# Side-chain swaps at a nanobody interface with a Flavobacterium protein

The starting design is a 119-residue nanobody set against the strands and loops of a 4'-phosphopantetheinyl transferase domain-containing protein from Flavobacterium. Every binding verdict here, like every structure, comes from computation rather than measurement.

Target: MIGNDVVDLVLAKTESNWRRKGYLDKLYTTWEQTIIKKSVHPDEMVWVLWSIKESVYKAYQRIEYNEGFYPIKIEVQSLENDGDGYNSTTALFGILFYGQTTIKDGIVHTVVVQYKSDLEKIKRLPVTNYKKNKKGLPIHVHTGAPVSVSHHGRSTIVVGLDYNNL

Starting design: QVQLVESGGGLVQAGGSLRLSCAASGSTVSNKVNGWYRQAPGKQRELVAAIFINGNILYADSVKGRFTISRDNAKNTVYLQMNSLKPGDTAVYYCNLRDYRGPDYEDYWGQGTQVTVSS

In silico complex, binder last:
């Protein structure tokens, strides 16, 4: 299973006031709020955690369709700096996901997978290499394998798993 | 009625090993997150290891490579193999089941088992 989310930080700053009363309490756990408050760049961290939660939600739709998006129930378990971004583990409905987040040129991009061994199989795909199945979920045009698509601002990113590197 | 019974604690010298067991009744371990937590005197309870519903495992950094969590679904039992024990591992160890199936997440806790690591 795979999910991704891209956030344009410049656009997100104009679209959201995450500092307003009640915003963090509604969407983030106490631990996640502590991570935001202790970060050197709290605005960036808010969107890092958001992109993780969105990525996990999208990946989970392949396991079981869930009509509601409730970020507070998507619980980041660990977040470790990896120089150019973050590695994470996140739980939703008792399923643990593994995530990689990169931050470059004001763009946050997170990809999550269900199995740790799939982290090394993540590949960025051309935007022409997906179609939607009958449930509206993106799949690879040739293999039918799951892919994930995210768009924000001027960025569109398609990711999939490349099993040829087995 | 959910009951969690921990066993396998005790006194051990540094470098030694212990195996903790958590036998569950009134609840199935395979459809819940199964965790081991510990609490030393004057400290907050901390996660040691967890097995998630899909079989993925999370360890605290302080125990990685030394501790192994596992479960036996047929026996409805969760284990913690603790190797290369250090005095800093001294704590009460608690078994936890976290149920995600209801409208609210629910935690069930055992009574705890003491682990003491002497130098």
């Amino acid at each position: 299973m795979i999910g991704n989310d891209v956030v344009d930080l410049v656009l997100a700053k104009t679209e959201s006031n995450w500092r307003r009363k009640g915003y963090l309490d509604k969407l983030y756990t106490t631990w996640e709020q502590t991570i935001i408050k202790k970060s050197v760049h709290p605005d960036e961290m808010v969107w890092v955690l958001w992109s993780i939660k969105e990525s996990v939600y999208k990946a989970y739709q392949r396991i079981e369709y869930n009509e509601g998006f409730y970020p507070i129930k998507i619980e980041v378990q660990s977040l470790e700096n990896d120089g150019d971004g973050y590695n994470s583990t996140t739980a939703l409905f008792g399923i643990l996901f593994y995530g990689q987040t990169t931050i470059k040129d004001g763009i946050v991009h997170t990809v999550v997978v269900q199995y740790k061994s799939d982290l090394e199989k993540i590949k960025r795909l051309p935007v022409t290499n997906y179609k939607k199945n009958k449930k509206g979920l993106p799949i690879h045009v040739h293999t039918g394998a799951p892919v994930s698509v995210s768009h924000h601002g001027r960025s569109t990113i398609v990711v999939g798993l490349d099993y040829n590197n087995l | 009625q959910v009951q969690l019974v921990e066993s396998g604690g005790g006194l051990v010298q540094a470098g030694g090993s212990l195996r903790l067991s958590c036998a569950a009744s009134g609840s199935t371990v395979s459809n819940k997150v199964n965790g081991w937590y510990r609490q030393a005197p004057g400290k907050q309870r901390e996660l040691v290891a967890a097995i998630f519903i899909n079989g993925n495992i999370l360890y605290a950094d302080s125990v990685k490579g030394r501790f192994t969590i596992s479960r036996d679904n047929a026996k409805n039992t969760v284990y913690l193999q603790m190797n290369s024990l250090k005095p800093g591992d001294t704590a009460v160890y608690y078994c936890n089941l976290r149920d995600y199936r209801g409208p609210d997440y629910e935690d069930y806790w055992g009574q705890g088992t003491q682990v003491t690591v002497s130098s």

Numbering is sequential along each chain and follows no antibody scheme. All three binding loops, CDR1 to CDR3, converge on the target stretch F93, G94, I95 and L96. CDR2 lies along it, making hydrogen bonds to its backbone, while CDR1 touches G94. CDR3 covers F93 and reaches the target's K73 and E75. In the binder's framework, D61 sits near the like-charged target E80. Each step applies one or more swaps to the running best.

## Step 1: Y105W

Binder Y105, in CDR3, rests against target K73 and F93 and hydrogen-bonds to the K73 backbone. In silico, Y105W should lower affinity for the target. Tryptophan keeps the packing but loses the bond, which suggests that the tyrosine hydroxyl is useful in this pose. The swap is dropped.

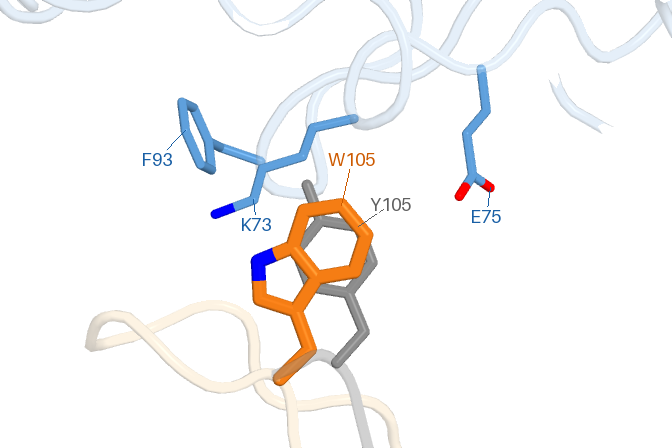
Y105W beside target K73, E75 and F93, with the old side chain gray, the new one orange and target residues blue. Only one of the repeated predictions is pictured each time, with dashes for its possible hydrogen bonds; some don't hold up in repeat predictions, and the text doesn't count them.

## Step 2: I53V, L58F, R98F and P103A

In CDR2, I53 touches target G94 and I95, and L58 touches target Q77. In CDR3, R98 forms a salt bridge with target E75, and the P103 backbone bonds to target K73. The predicted binding outcome, relative to the running best, is a large loss. The variant cannot be placed reliably on the target, so no single swap can be blamed, and none is kept.

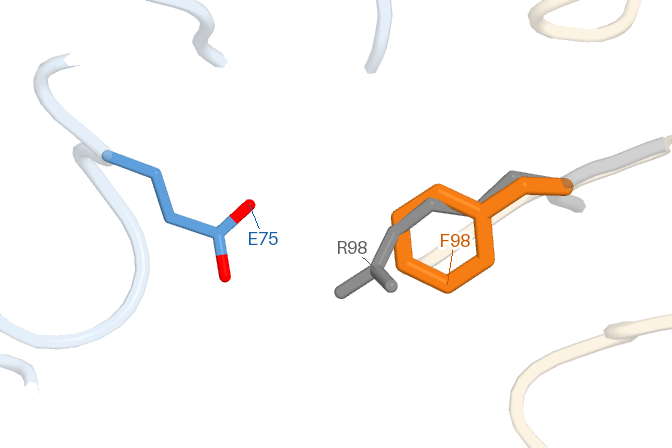
R98F near target E75, with the variant laid onto the earlier design's pose.

## Step 3: P103I

Binder P103 meets the target through its backbone hydrogen bond to K73. If P103I goes ahead, the running best is predicted to be outperformed as a binder.

Isoleucine lies against target F93. Elsewhere in CDR3, R98 loses its salt bridge to target E75, and Y105 loses its hold on target K73. Nonpolar contact with the aromatic ring, perhaps helped by release from proline's backbone constraint, seems to outweigh these losses. P103I is carried forward.

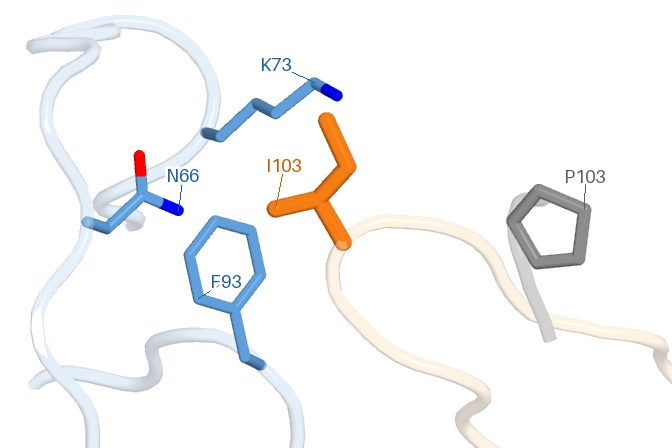
P103I among target N66, K73 and F93, with the old binder laid onto the new pose.

## Step 4: V33S, F52T, I53T and L58H

V33 in CDR1 and F52, I53 and L58 in CDR2 together cover target Q77, A91, G94, I95 and L96. Consider these four swaps, which are computed to worsen binding sharply. No dependable pose emerges. Turning so much of the binder's face polar probably removes its match to a largely hydrophobic patch, and the set is discarded.

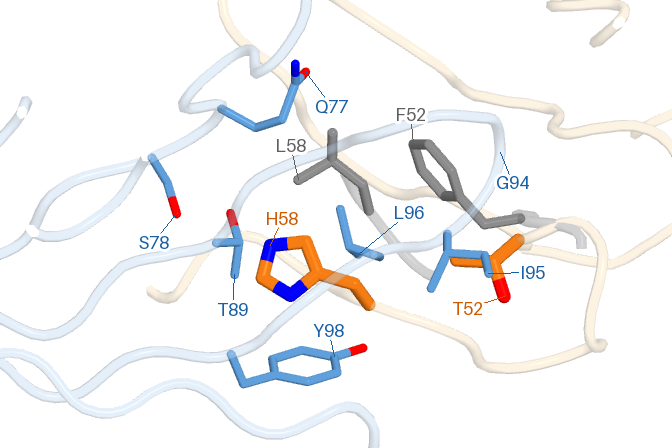
F52T and L58H with nearby target residues, including Q77, G94, I95 and L96.

## Step 5: D99E

D99 sits in CDR3 without a lasting target contact. With D99E, predicted affinity will probably stay put. Glutamate also fails to engage the target, and an extra methylene with the same charge plausibly changes little. The running best retains D99.

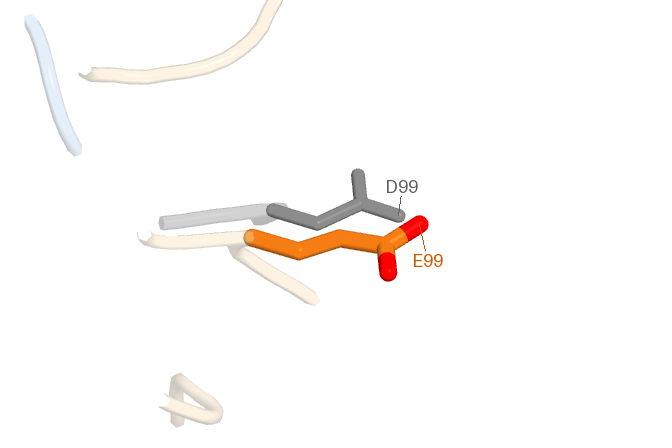
D99E, with no target residue close enough to be drawn.

## Step 6: N56W

N56, in CDR2, hydrogen-bonds to the backbones of target L96 and Q114 and leans on L96 and Y98. In silico, N56W should lower affinity greatly. The model finds no trustworthy placement for the variant. A bulky indole is unlikely to reproduce the bonding of a small amide, and N56 stays.

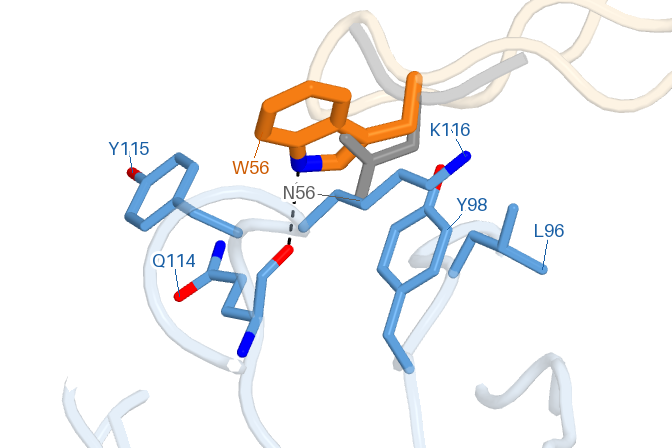
N56W beside target L96, Y98, Q114, Y115 and K116.

## Step 7: Y100R

Y100, in CDR3, lies over target F93 and G94. Against the running best, the computed outcome for Y100R is a heavy loss. The resulting pose is uncertain, but a flat ring presumably suits this uncharged surface better than a flexible, charged chain does. Tyrosine is retained.

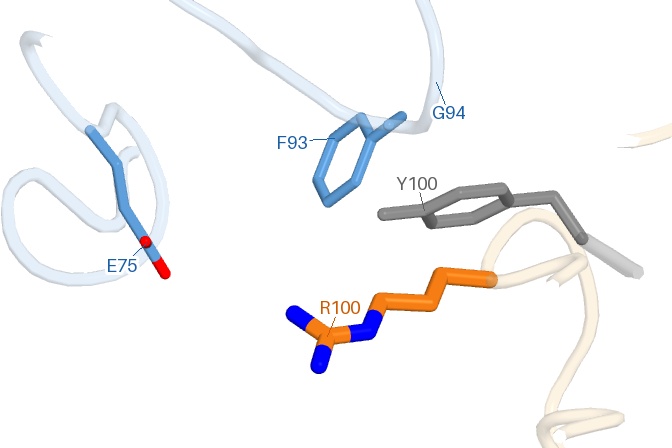
Y100R near target E75, F93 and G94, with the variant laid onto the earlier design's pose.

## Step 8: F52L

The ring of F52, in CDR2, contacts target A91, G94 and L96. If F52L goes ahead, the running best is expected to remain by far the better binder. No clear binding arrangement is found. Since leucine is also hydrophobic, the position appears to need the size or flatness of an aromatic ring.

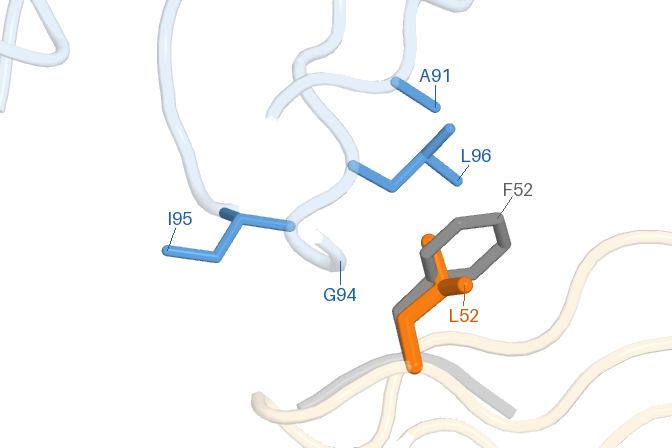
F52L beside target A91, G94, I95 and L96.

## Step 9: N54L

In the running best, N54 of CDR2 touches target I95 and hydrogen-bonds to the target's L96 backbone. Consider N54L, which is predicted to make binding much worse.

Leucine reaches target I95 and Q114, but its side chain cannot make the bond. Its neighbours also suffer: binder I53 leaves target I95, and binder N56 loses its bond to target L96 and its contact with Y98. The asparagine probably helps align this whole segment, and it is kept.

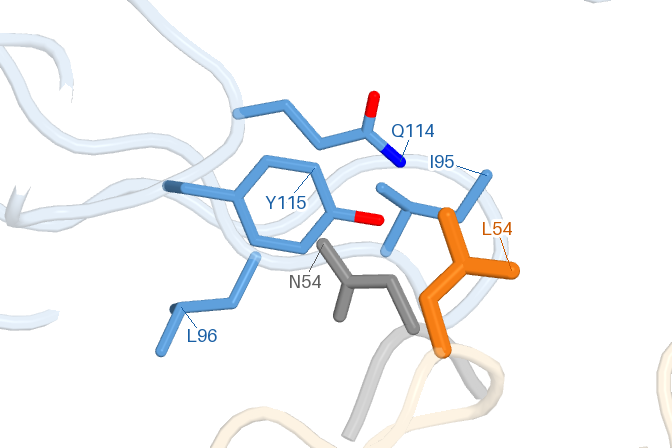
N54L beside target I95, L96, Q114 and Y115.

## Step 10: N54G, L58E, Y100H and I103L

Binder N54 meets target I95 and L96, binder L58 meets Q77, and binder Y100 and I103 share F93. In the event of these swaps, modelled affinity will probably fall steeply. The complex has no reliable geometry. Losing the amide at position 54 and altering the cover over F93 could both matter, but their effects cannot be separated. All four are dropped.

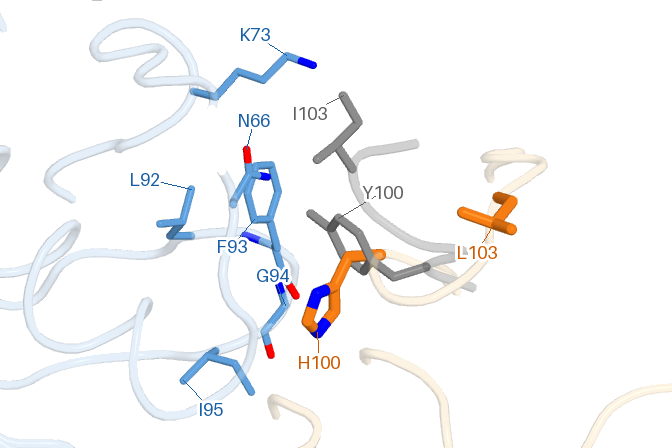
I103L and Y100H near target K73, F93 and G94, with the variant laid onto the earlier design's pose.

## Step 11: I53S

Binder I53 shares a backbone-to-backbone hydrogen bond with target G94 and presses against G94 and I95. In silico, I53S should lower affinity. Serine preserves that bond and adds another to the G94 backbone, but gives up the packing. The added bond apparently does not repay the lost nonpolar contact, so I53 stays.

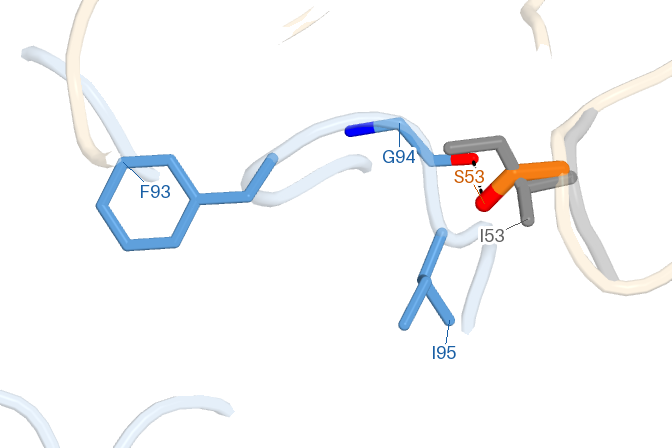
I53S beside target F93, G94 and I95.

## Step 12: L58Y

L58, in CDR2, rests on target Q77. The predicted outcome for L58Y, compared with the running best, is a wash. Tyrosine rests on the same glutamine, suggesting that there is room for a ring here but little to gain from one. Leucine is retained.

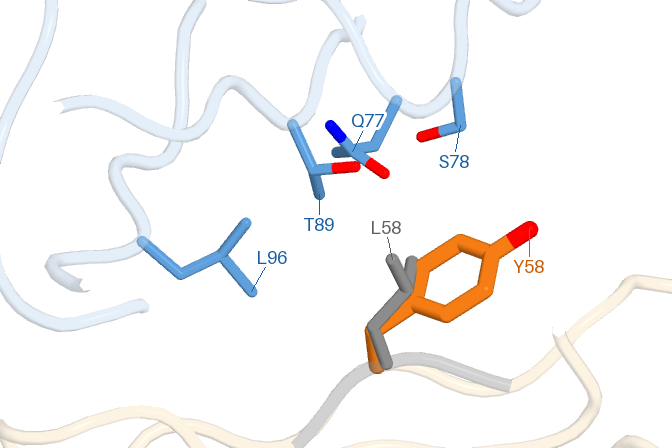
L58Y beside target Q77, S78, T89 and L96.

## Step 13: F52Y, G55D, D99E and R101K

Of these binder residues, only F52 has steady target contacts, with A91, G94 and L96. G55 lies in CDR2, and D99 and R101 lie in CDR3. If the swaps go ahead, the running best is predicted to be outperformed.

Y52 keeps target G94 and L96 but no longer touches A91, while D55, E99 and K101 make no lasting contact. These contacts do not explain the gain, and although D99E was neutral alone, no single swap can be credited. All four are carried forward. In the new running best, binder I103 also touches target K73 and bonds to it through its own backbone.

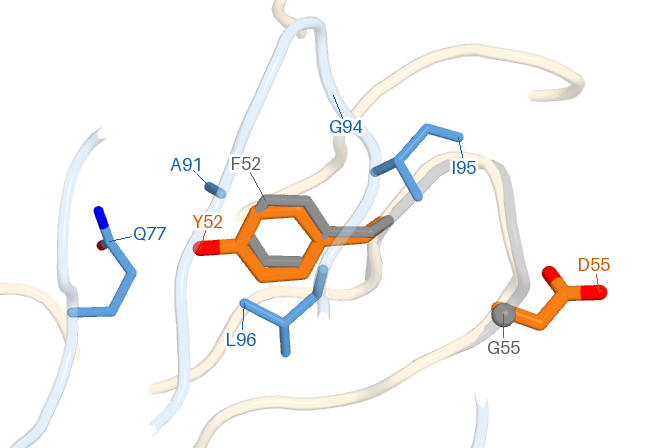
F52Y and G55D with target Q77, A91, G94, I95 and L96.

## Step 14: V33N, I57K, L58Y and Y100F

Binder V33 touches target G94, and binder Y100 covers F93 and G94. In CDR2, I57 grazes target L96 and Y98, and L58 meets target Q77. Consider this combination, which is computed to weaken binding severely.

N33, K57 and F100 keep their predecessors' contacts, while Y58 only brushes Q77. Binder I103, though unchanged, loses both its bond and its packing with target K73. An indirect shift in CDR3 may therefore contribute, but the responsible swap is unknown. The set is discarded.

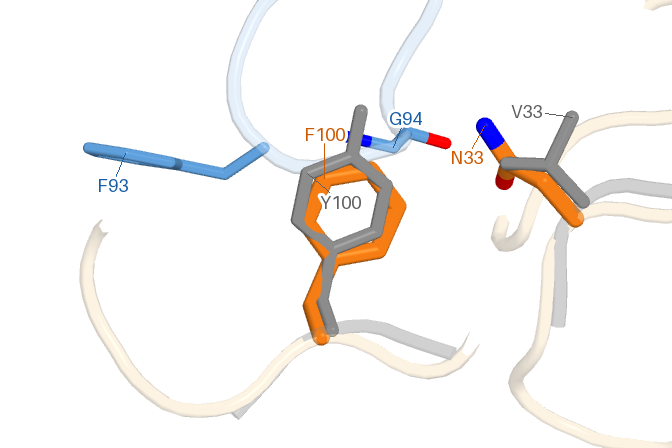
Y100F and V33N beside target F93 and G94.

## Step 15: Y52F, N54D, D55G and I103G

Binder Y52 and N54 span target G94 to L96, binder D55 has no steady partner, and binder I103 holds target K73 and F93. With these swaps, predicted affinity will probably drop a long way. No credible pose results. Y52F and D55G restore starting residues, so suspicion leans toward the charge added at position 54 and the side chain removed at 103. The running best stands.

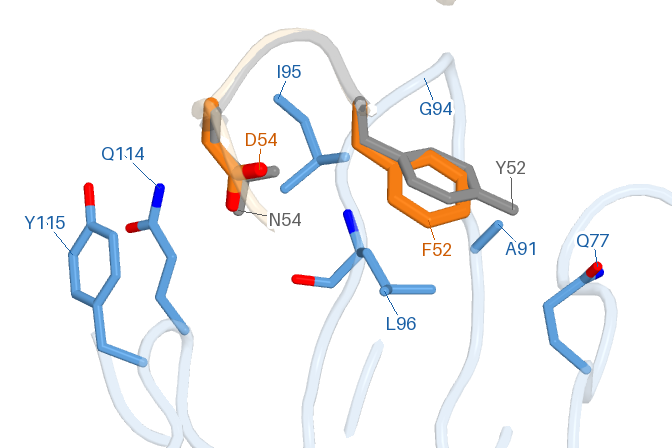
Y52F and N54D near target G94, I95, L96 and Q114, with the variant laid onto the earlier design's pose.

## Step 16: Y52F, N54D, K101R and I103G

Binder Y52, N54 and I103 start from the contacts just described, and K101 has no lasting hold on the target. In silico, this set should lower affinity drastically. The placement is again unresolved, and nothing is kept. The similar result points to the shared swaps, Y52F, N54D and I103G, without distinguishing among them.

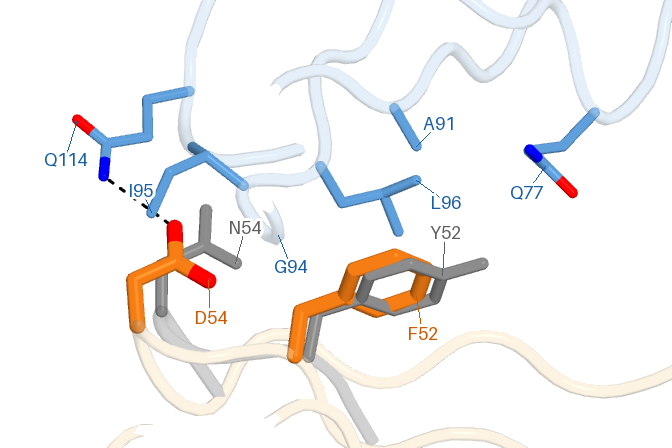
Y52F and N54D with target Q77, A91, G94, I95, L96 and Q114.

## Step 17: N56K

Binder N56 still bonds to the target backbone at L96 and Q114 and contacts L96 and Y98. Relative to the running best, the modelled outcome for N56K is a large loss.

Lysine lies along target L96, Y98 and Y115 but makes neither bond. Binder R98 gains a salt bridge and Y105 a hydrogen bond, both with target E75, while binder I103 loses its bond to K73. As with tryptophan, the likely cost is the missing amide, and the swap is dropped.

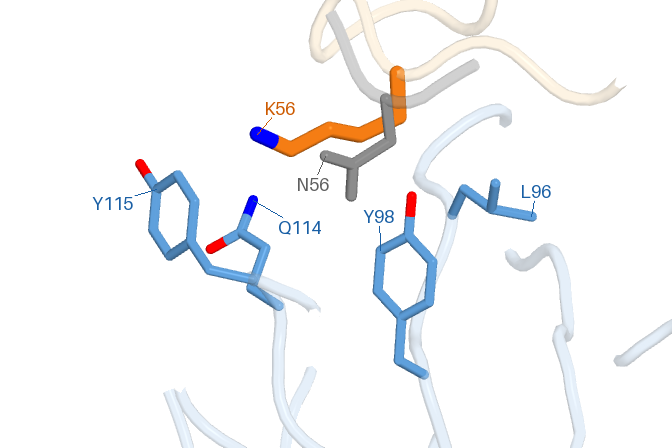
N56K beside target L96, Y98, Q114 and Y115.

## The design with F52Y, G55D, D99E, R101K and P103I

The overall best is the design from step 13, which inherits P103I from step 3. It is predicted to bind far better than the start, although confidence in its modelled interface is only moderate.

Final design: QVQLVESGGGLVQAGGSLRLSCAASGSTVSNKVNGWYRQAPGKQRELVAAIYINDNILYADSVKGRFTISRDNAKNTVYLQMNSLKPGDTAVYYCNLREYKGIDYEDYWGQGTQVTVSS

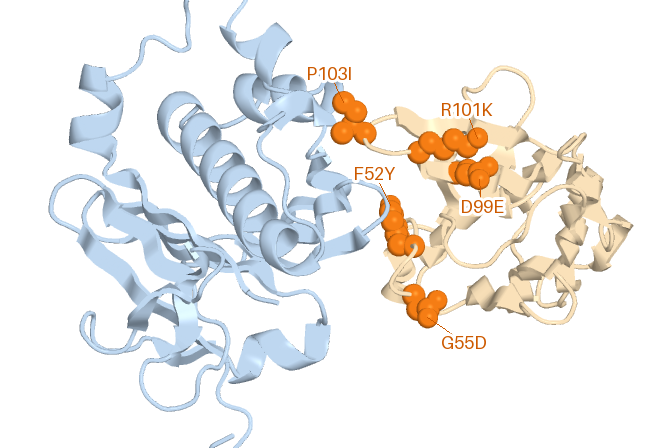
The whole final complex, with the target pale blue, the binder pale orange and side chains that differ from the start as orange spheres.

The predictions favor a binder that covers target F93 to L96 with nonpolar surface and hydrogen-bonds to the backbone there. In CDR2, this means an aromatic ring at 52, a hydrophobic side chain such as isoleucine at 53, and asparagines at 54 and 56. In CDR3, they favor tyrosine over arginine at 100 and isoleucine over proline at 103, both against target F93. Tyrosine is preferred to tryptophan at 105, at least in the starting pose. Binder V33 adds contact with target G94, though it is never varied alone.

Binder position 58 accepts leucine or tyrosine, and 99 accepts either acidic residue. A salt bridge to target E75 appears dispensable. The predictions argue against replacing either asparagine with a larger side chain, removing the ring at 52, or exchanging the central nonpolar contacts for polar or charged ones.